# Tuning a Minibinder Against a PB1 Domain-Containing Protein

The target is a PB1 domain-containing protein from Bilateria.

Target sequence: MSSEAEIPEIRVKTAYNGEKMITYINQQITFDQLCDEMRDICKFSSDQLFTMKWIDDEGDPCTLSNQMELDEAIRLYDVNKESELVVHDKIRFVELVM

Starting binder sequence: SEWDEVFRLIDEMERAADVIDDPDELAVAINERYKGIVAIVKADPKFMRYVAPAINAFAEGLKEADDKAEQMRNIAEFRRNIEETRRLVQ

Here is the predicted structure of the unmutated complex.
């Protein structure tokens, strides 16, 4: 069997509701797939608005809201040889536009 | 009246807080009633003009709330703001 059977995955530690959940994602995951995974593990309904932030190597929360930001988080995970990608989730309430 | 329906949904938020201790679970329950309020408000532009500031202040306060005590304070403040708005437009 070839080395192709060992596709690198990213260990994700997601914090929500005082709990920390460990999952693994493919390095080529799309932002929409990540959102689907977060809805599954946090048990969000399909119409629930929520936000994600990832924690960089300096401990600072960074917005995780699109594919480019996800790609950057994954790039830094690889470059810094991180053991896990730390993500924090929180639900959001829609504001009215006047 | 639209005022009565908004107050009923706020009552439901307070009742949810009586039985839900977990702040993330409570946030979901609050948001379900909040969506009902938003629907009422969007259906009547005159009503929206009156209450939108209170609604947006509530959403902002809940955005910053990290525990149940903060959530409950935001619900109470929302009720007060809606009560004051109703008084001013009578």

None of these binders has been made or assayed; their structures and binding effects are all computed predictions.

## 1. Tyrosine 34 to arginine

The binder is modified by mutating tyrosine 34 to arginine, and its predicted affinity falls sharply. On helix 2, Tyr34 rests against target Phe93 and Val94 and hydrogen-bonds to the Val94 backbone. The mutant has no reliable placement, perhaps because a charged group suits this nonpolar patch poorly. The starting design remains the incumbent, the best so far.

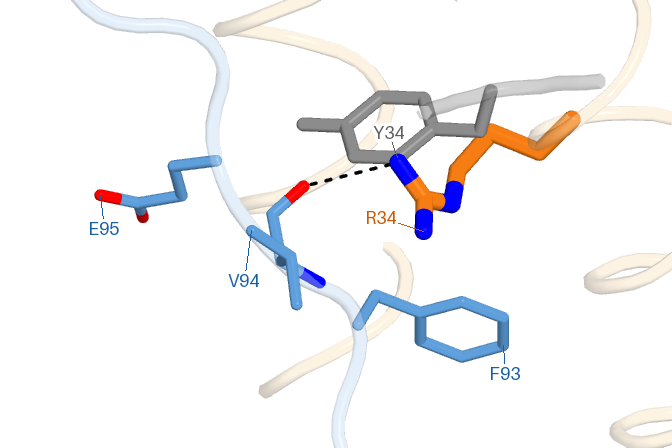
Binder tyrosine 34 (gray) to arginine (orange), with target Phe93, Val94 and Glu95 in blue. Throughout, dashed lines are the polar contacts of just the one model drawn; the text follows the consensus of the predictions, so the two can differ.

## 2. Methionine 48 to lysine

The methionine 48 to lysine mutant is predicted to be affinity-lowering. Met48, on helix 3, touches target Leu96. Lysine has similar reach, but its charge is probably unwelcome beside leucine; the mutant complex is too uncertain to confirm this.

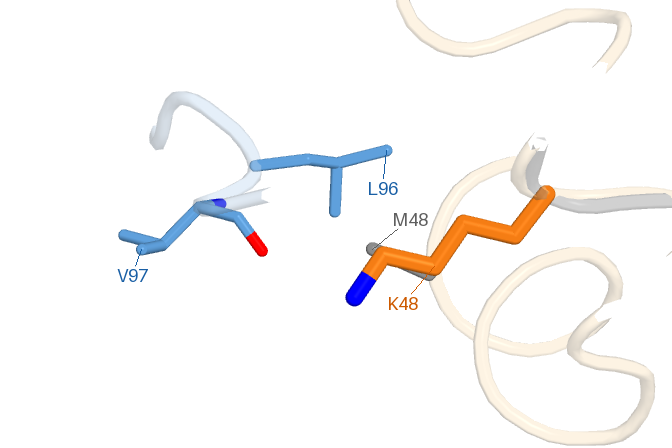
Methionine 48 to lysine, overlaid on the incumbent's pose, with target Leu96 and Val97.

## 3. Asparagine 56 to isoleucine

The asparagine 56 to isoleucine mutant is expected to lose much of its affinity. Asn56, on helix 3, lies against target Leu96 and hydrogen-bonds to its backbone. Isoleucine's side chain cannot make that bond, which may explain why no dependable arrangement emerges.

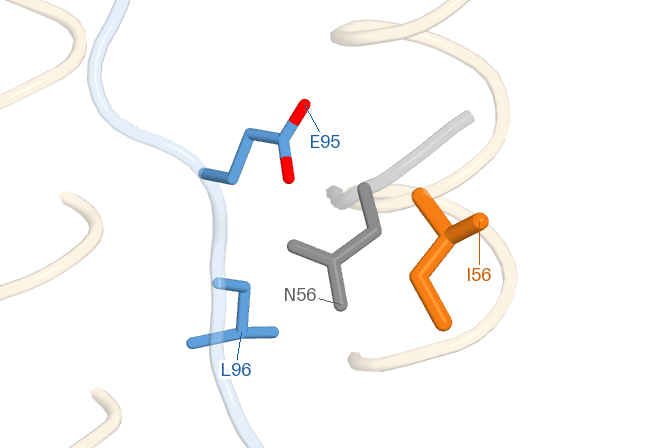
Asparagine 56 to isoleucine, with target Glu95 and Leu96.

## 4. Alanine 27 to phenylalanine

In predicted binding, the alanine 27 to phenylalanine mutant is severely impaired. Ala27, on helix 2, meets target Ile91 with just a methyl group. The mutant's placement is uncertain, and a bulky ring plausibly overfills the space.

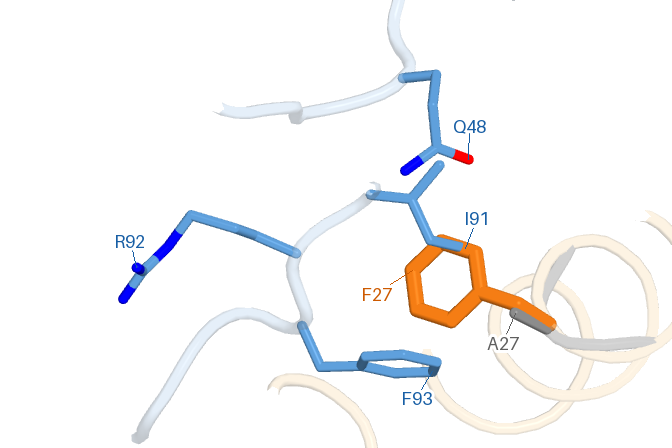
Alanine 27 to phenylalanine, overlaid on the incumbent's pose, with target Gln48, Ile91 and Phe93.

## 5. Asparagine 31 to glutamine

With asparagine 31 changed to glutamine, computed affinity drops steeply. Asn31, on helix 2, hydrogen-bonds to target Gln48 and touches Phe93. Glutamine keeps the amide yet yields no trustworthy complex, suggesting that its longer, more flexible chain fits badly.

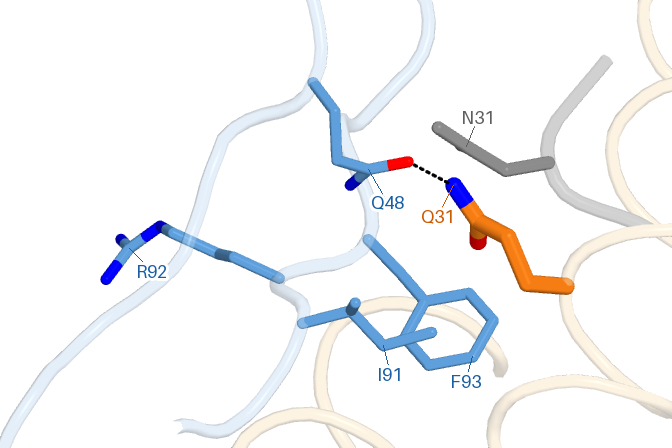
Asparagine 31 to glutamine, with target Gln48, Ile91 and Phe93.

## 6. Asparagine 31 to histidine

The asparagine 31 to histidine mutant is modelled as affinity-preserving. Histidine gives up the bond to target Gln48 but lies against Ile91 and Phe93, while binder Asp24 and Ala27 lose their contacts. The compact ring's packing may offset these losses. The incumbent stays.

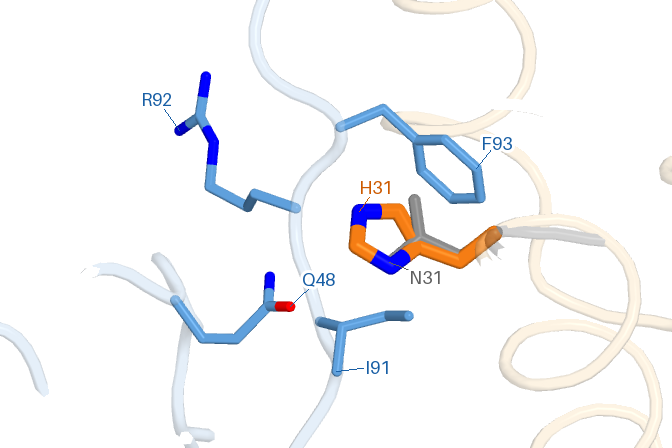
Asparagine 31 to histidine, with the old binder overlaid on the new pose beside target Gln48, Ile91 and Phe93.

## 7. Aspartate 24 to asparagine

The aspartate 24 to asparagine mutant is predicted to lose substantial affinity. Asp24, on helix 2, touches target Tyr16 and Asn17 and hydrogen-bonds to the Asn17 backbone. Asparagine has nearly the same shape, so the missing charge may matter, though the mutant cannot be placed reliably.

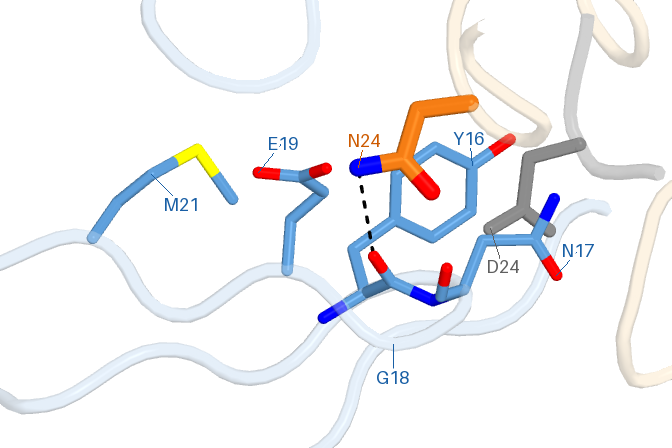
Aspartate 24 to asparagine, with target Tyr16, Asn17 and Gly18.

## 8. Leucine 62 to methionine

In modelled binding, the leucine 62 to methionine mutant is greatly improved. Both side chains reach target Phe93 from helix 3. Binder Phe58 now meets that ring too, while binder Val38 leaves target Leu96. Unbranched, flexible methionine may let the helix settle around Phe93. This mutant becomes the incumbent.

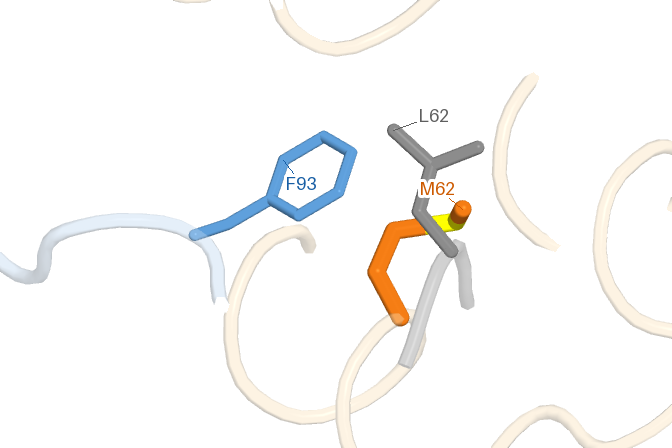
Leucine 62 to methionine, with target Phe93.

## 9. Tyrosine 34 to leucine

Mutating tyrosine 34 to leucine lowers predicted affinity. Leucine still touches target Val94, but loses the backbone bond and the Phe93 contact. Binder Phe58 and Ala59 also leave Phe93. New contacts, including a bond from binder Asn31 to the Val94 backbone, apparently cannot replace tyrosine's ring and hydroxyl.

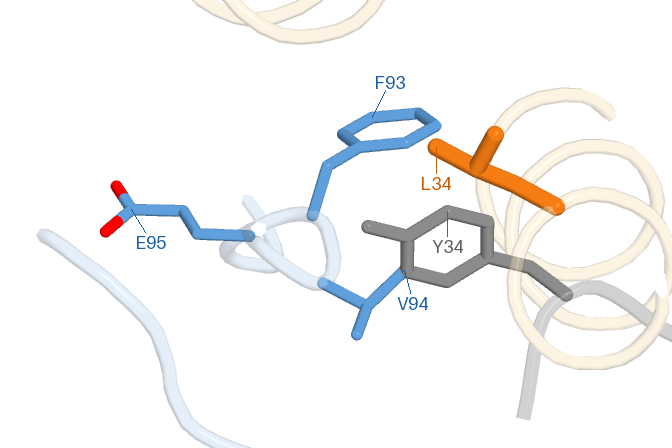
Tyrosine 34 to leucine, with target Phe93, Val94 and Glu95.

## 10. Asparagine 31 to arginine

The asparagine 31 to arginine mutant is computed to be strongly affinity-lowering. The incumbent's Asn31 bonds to target Gln48 and nestles against Ile91 and Phe93. Like glutamine, arginine leaves the complex uncertain, reinforcing the inference that this position needs a compact side chain.

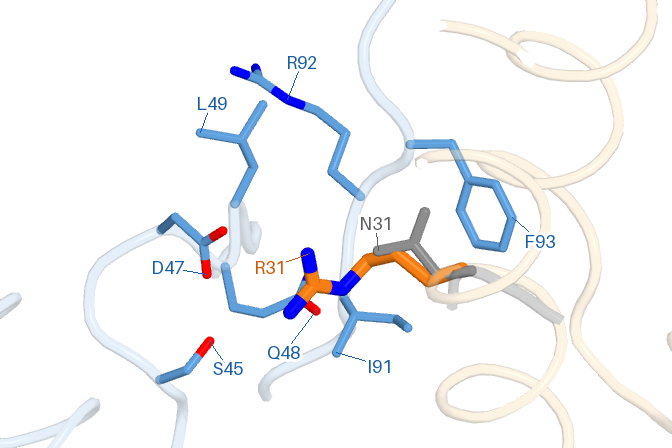
Asparagine 31 to arginine, overlaid on the incumbent's pose, with target Asp47, Gln48, Ile91 and Phe93.

## 11. Glutamate 25 to tyrosine

The glutamate 25 to tyrosine mutant is expected to lose affinity. Glu25, on helix 2, only grazes target Asn17, whereas tyrosine leans on it and forms a hydrogen bond. These added contacts do not explain the decline.

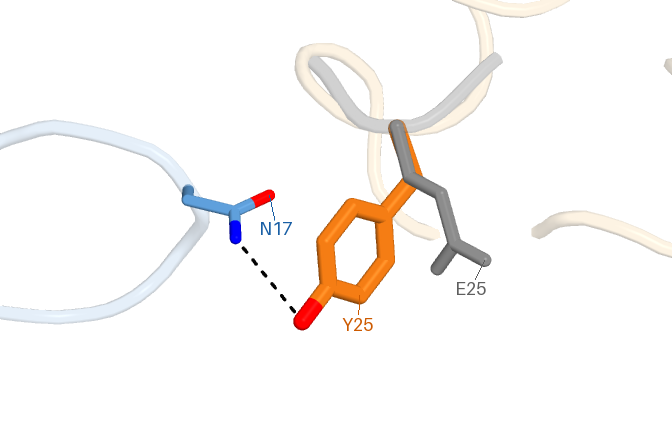
Glutamate 25 to tyrosine, with target Asn17.

## 12. Methionine 62 to phenylalanine

In predicted binding, the methionine 62 to phenylalanine mutant is impaired. Contact with target Phe93 persists, and binder Lys63 even gains a salt bridge to target Glu95. A rigid ring, like branched leucine, may conform to Phe93 less well than methionine does.

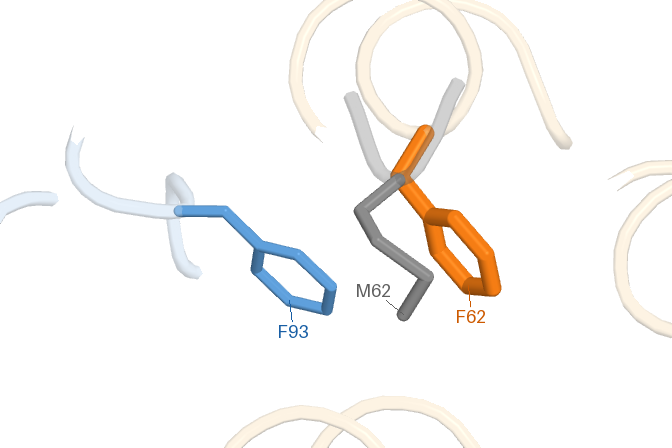
Methionine 62 to phenylalanine, with target Phe93.

## 13. Arginine 49 to phenylalanine

The binder is modified by changing arginine 49 to phenylalanine, and its computed affinity holds steady. Either side chain merely brushes target Met98 from helix 3, suggesting a peripheral position. Binder Lys63 approaches the similarly charged target Arg92 without evident net cost. The mutation is not kept.

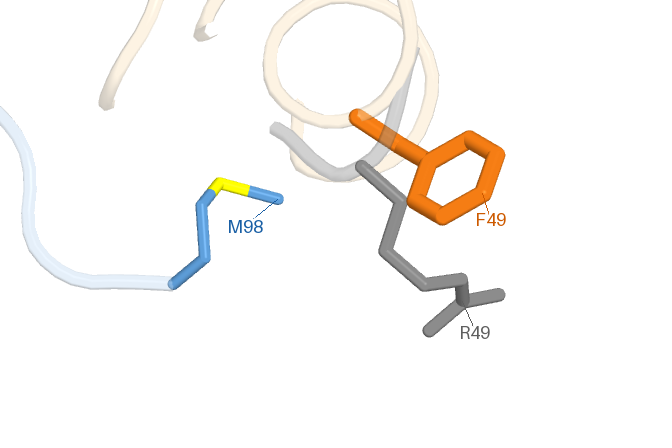
Arginine 49 to phenylalanine, with target Met98.

## 14. Aspartate 24 to isoleucine

The aspartate 24 to isoleucine mutant is predicted to be sharply affinity-lowering. Isoleucine touches target Tyr16 and Phe44 but abandons Asn17 and its backbone. Together with the asparagine mutant, this suggests that a carboxylate suits the position better than a neutral group.

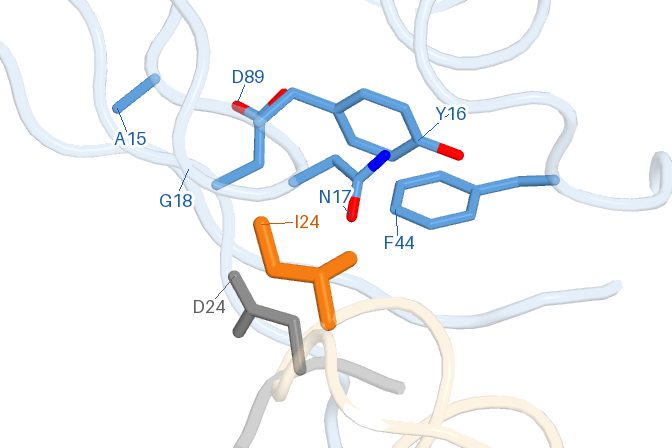
Aspartate 24 to isoleucine, with target Tyr16, Asn17 and Phe44.

## 15. Lysine 63 to asparagine

The lysine 63 to asparagine mutant is expected to gain affinity. Lys63, on helix 3, bonds to target Lys90 through its own backbone. Asparagine instead sits against target Arg92 and Phe93 and hydrogen-bonds to the Phe93 backbone, a short amide plausibly suiting this strand.

Elsewhere, binder Asp24 releases target Tyr16 and Asn17; binder Val28 now touches both, and Glu25 settles against Asn17. This mutant becomes the incumbent, retaining Met62.

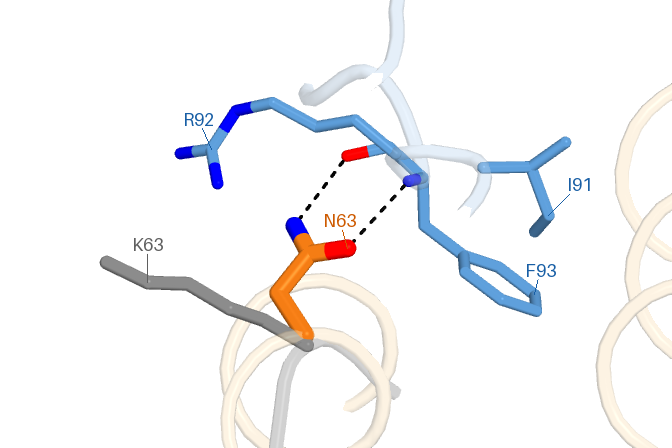
Lysine 63 to asparagine, with target Ile91, Arg92 and Phe93.

## 16. Lysine 35 to glutamine

In computed binding, the lysine 35 to glutamine mutant is essentially unchanged. Lys35, on helix 2, hydrogen-bonds to target Gln48, whereas glutamine makes no lasting contact. That bond appears dispensable, perhaps because water can substitute for it. The incumbent keeps lysine.

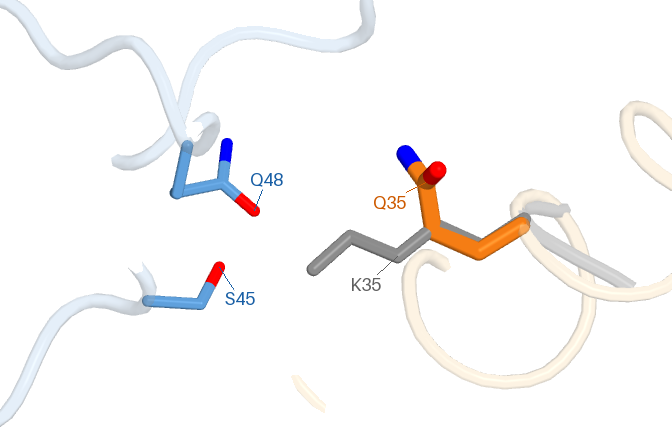
Lysine 35 to glutamine, with target Ser45 and Gln48.

## 17. Glutamate 25 to asparagine

With glutamate 25 mutated to asparagine, predicted affinity rises. The incumbent's Glu25 touches target loop residues Asn17 and Gly18. Asparagine keeps the Asn17 contact and hydrogen-bonds to the Gly18 backbone. This seemingly outweighs the bonds lost from binder Lys35 to target Gln48 and from binder Ala65 to target Lys90. Asn25 joins the incumbent.

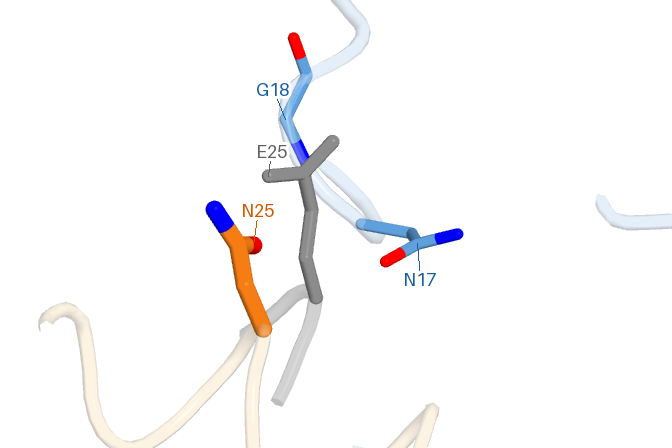
Glutamate 25 to asparagine, with target Asn17 and Gly18.

## 18. Asparagine 63 to valine

The asparagine 63 to valine mutant is modelled as strongly affinity-lowering. Valine touches target Arg92 and bonds to Lys90 through its backbone, but loses hold of Phe93. Binder Asn25 leaves the target loop and Val28 leaves target Tyr16, while Asp24 resumes its earlier contacts. The amide at 63 may therefore help position the whole binder.

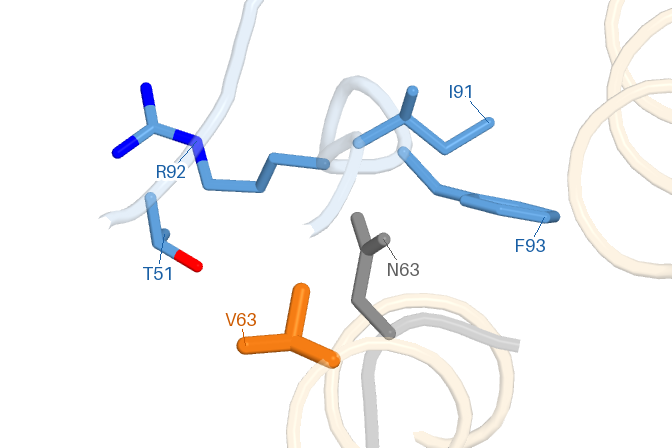
Asparagine 63 to valine, with target Ile91, Arg92 and Phe93.

## 19. Valine 28 to asparagine

The valine 28 to asparagine mutant is predicted to lose affinity. This helix 2 position trades packing against target Tyr16 and Asn17 for a hydrogen bond to Tyr16. Again binder Asn25 disengages and Asp24 returns, suggesting that valine supports the more favorable loop contacts. The incumbent stays.

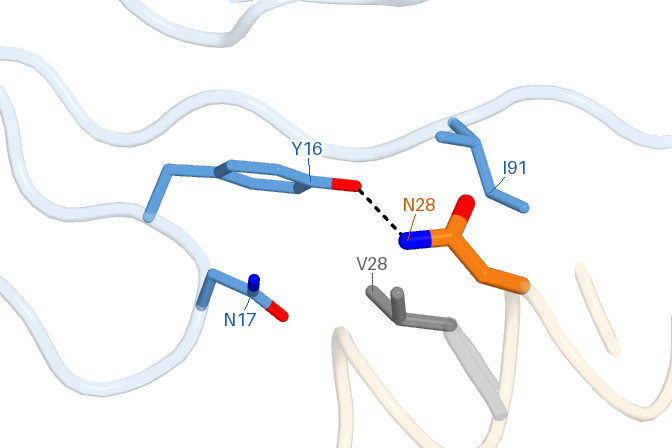
Valine 28 to asparagine, with target Tyr16, Asn17 and Ile91.

## The final design and the target's preferences

The best design combines leucine 62 to methionine, lysine 63 to asparagine and glutamate 25 to asparagine. It is predicted to bind far better than the start, with a confidently modelled interface.

Final binder sequence: SEWDEVFRLIDEMERAADVIDDPDNLAVAINERYKGIVAIVKADPKFMRYVAPAINAFAEGMNEADDKAEQMRNIAEFRRNIEETRRLVQ

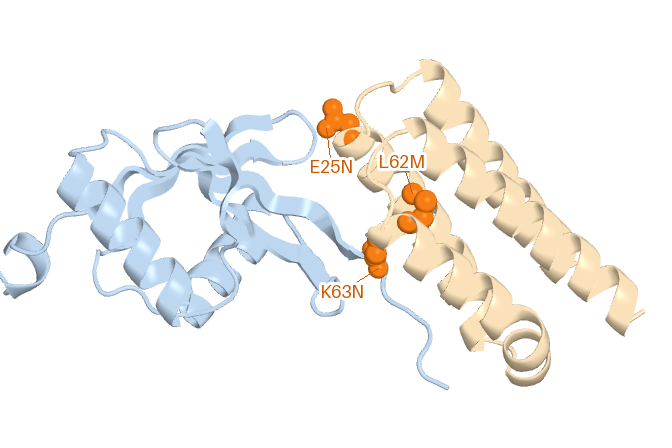
The final complex, with the target pale blue, the binder pale orange and the mutated side chains as orange spheres.

The predictions favor nonpolar cover along the target from Phe93 to Met98. Binder Ile30, Ala59, aromatic Tyr34 and flexible Met62 surround Phe93. Binder Val38, Met48 and Ile55 cover Leu96, and Ala52 meets Met98.

They also favor side chains that hydrogen-bond to the target's backbone: binder Tyr34 to Val94, Asn56 to Leu96, Asn63 to Phe93 and Asn25 to Gly18. Position 31 prefers compact asparagine or histidine, and position 28 prefers valine to asparagine. Asp24 is worth retaining, although its replacements precede the shift in loop contacts. Positions 35 and 49 tolerate the mutations tried.

The predictions disfavor positive charge at binder positions 34 and 48, aromatic rings at 25, 27 and 62, long chains at 31, and branched nonpolar residues at 24, 34, 56 and 63.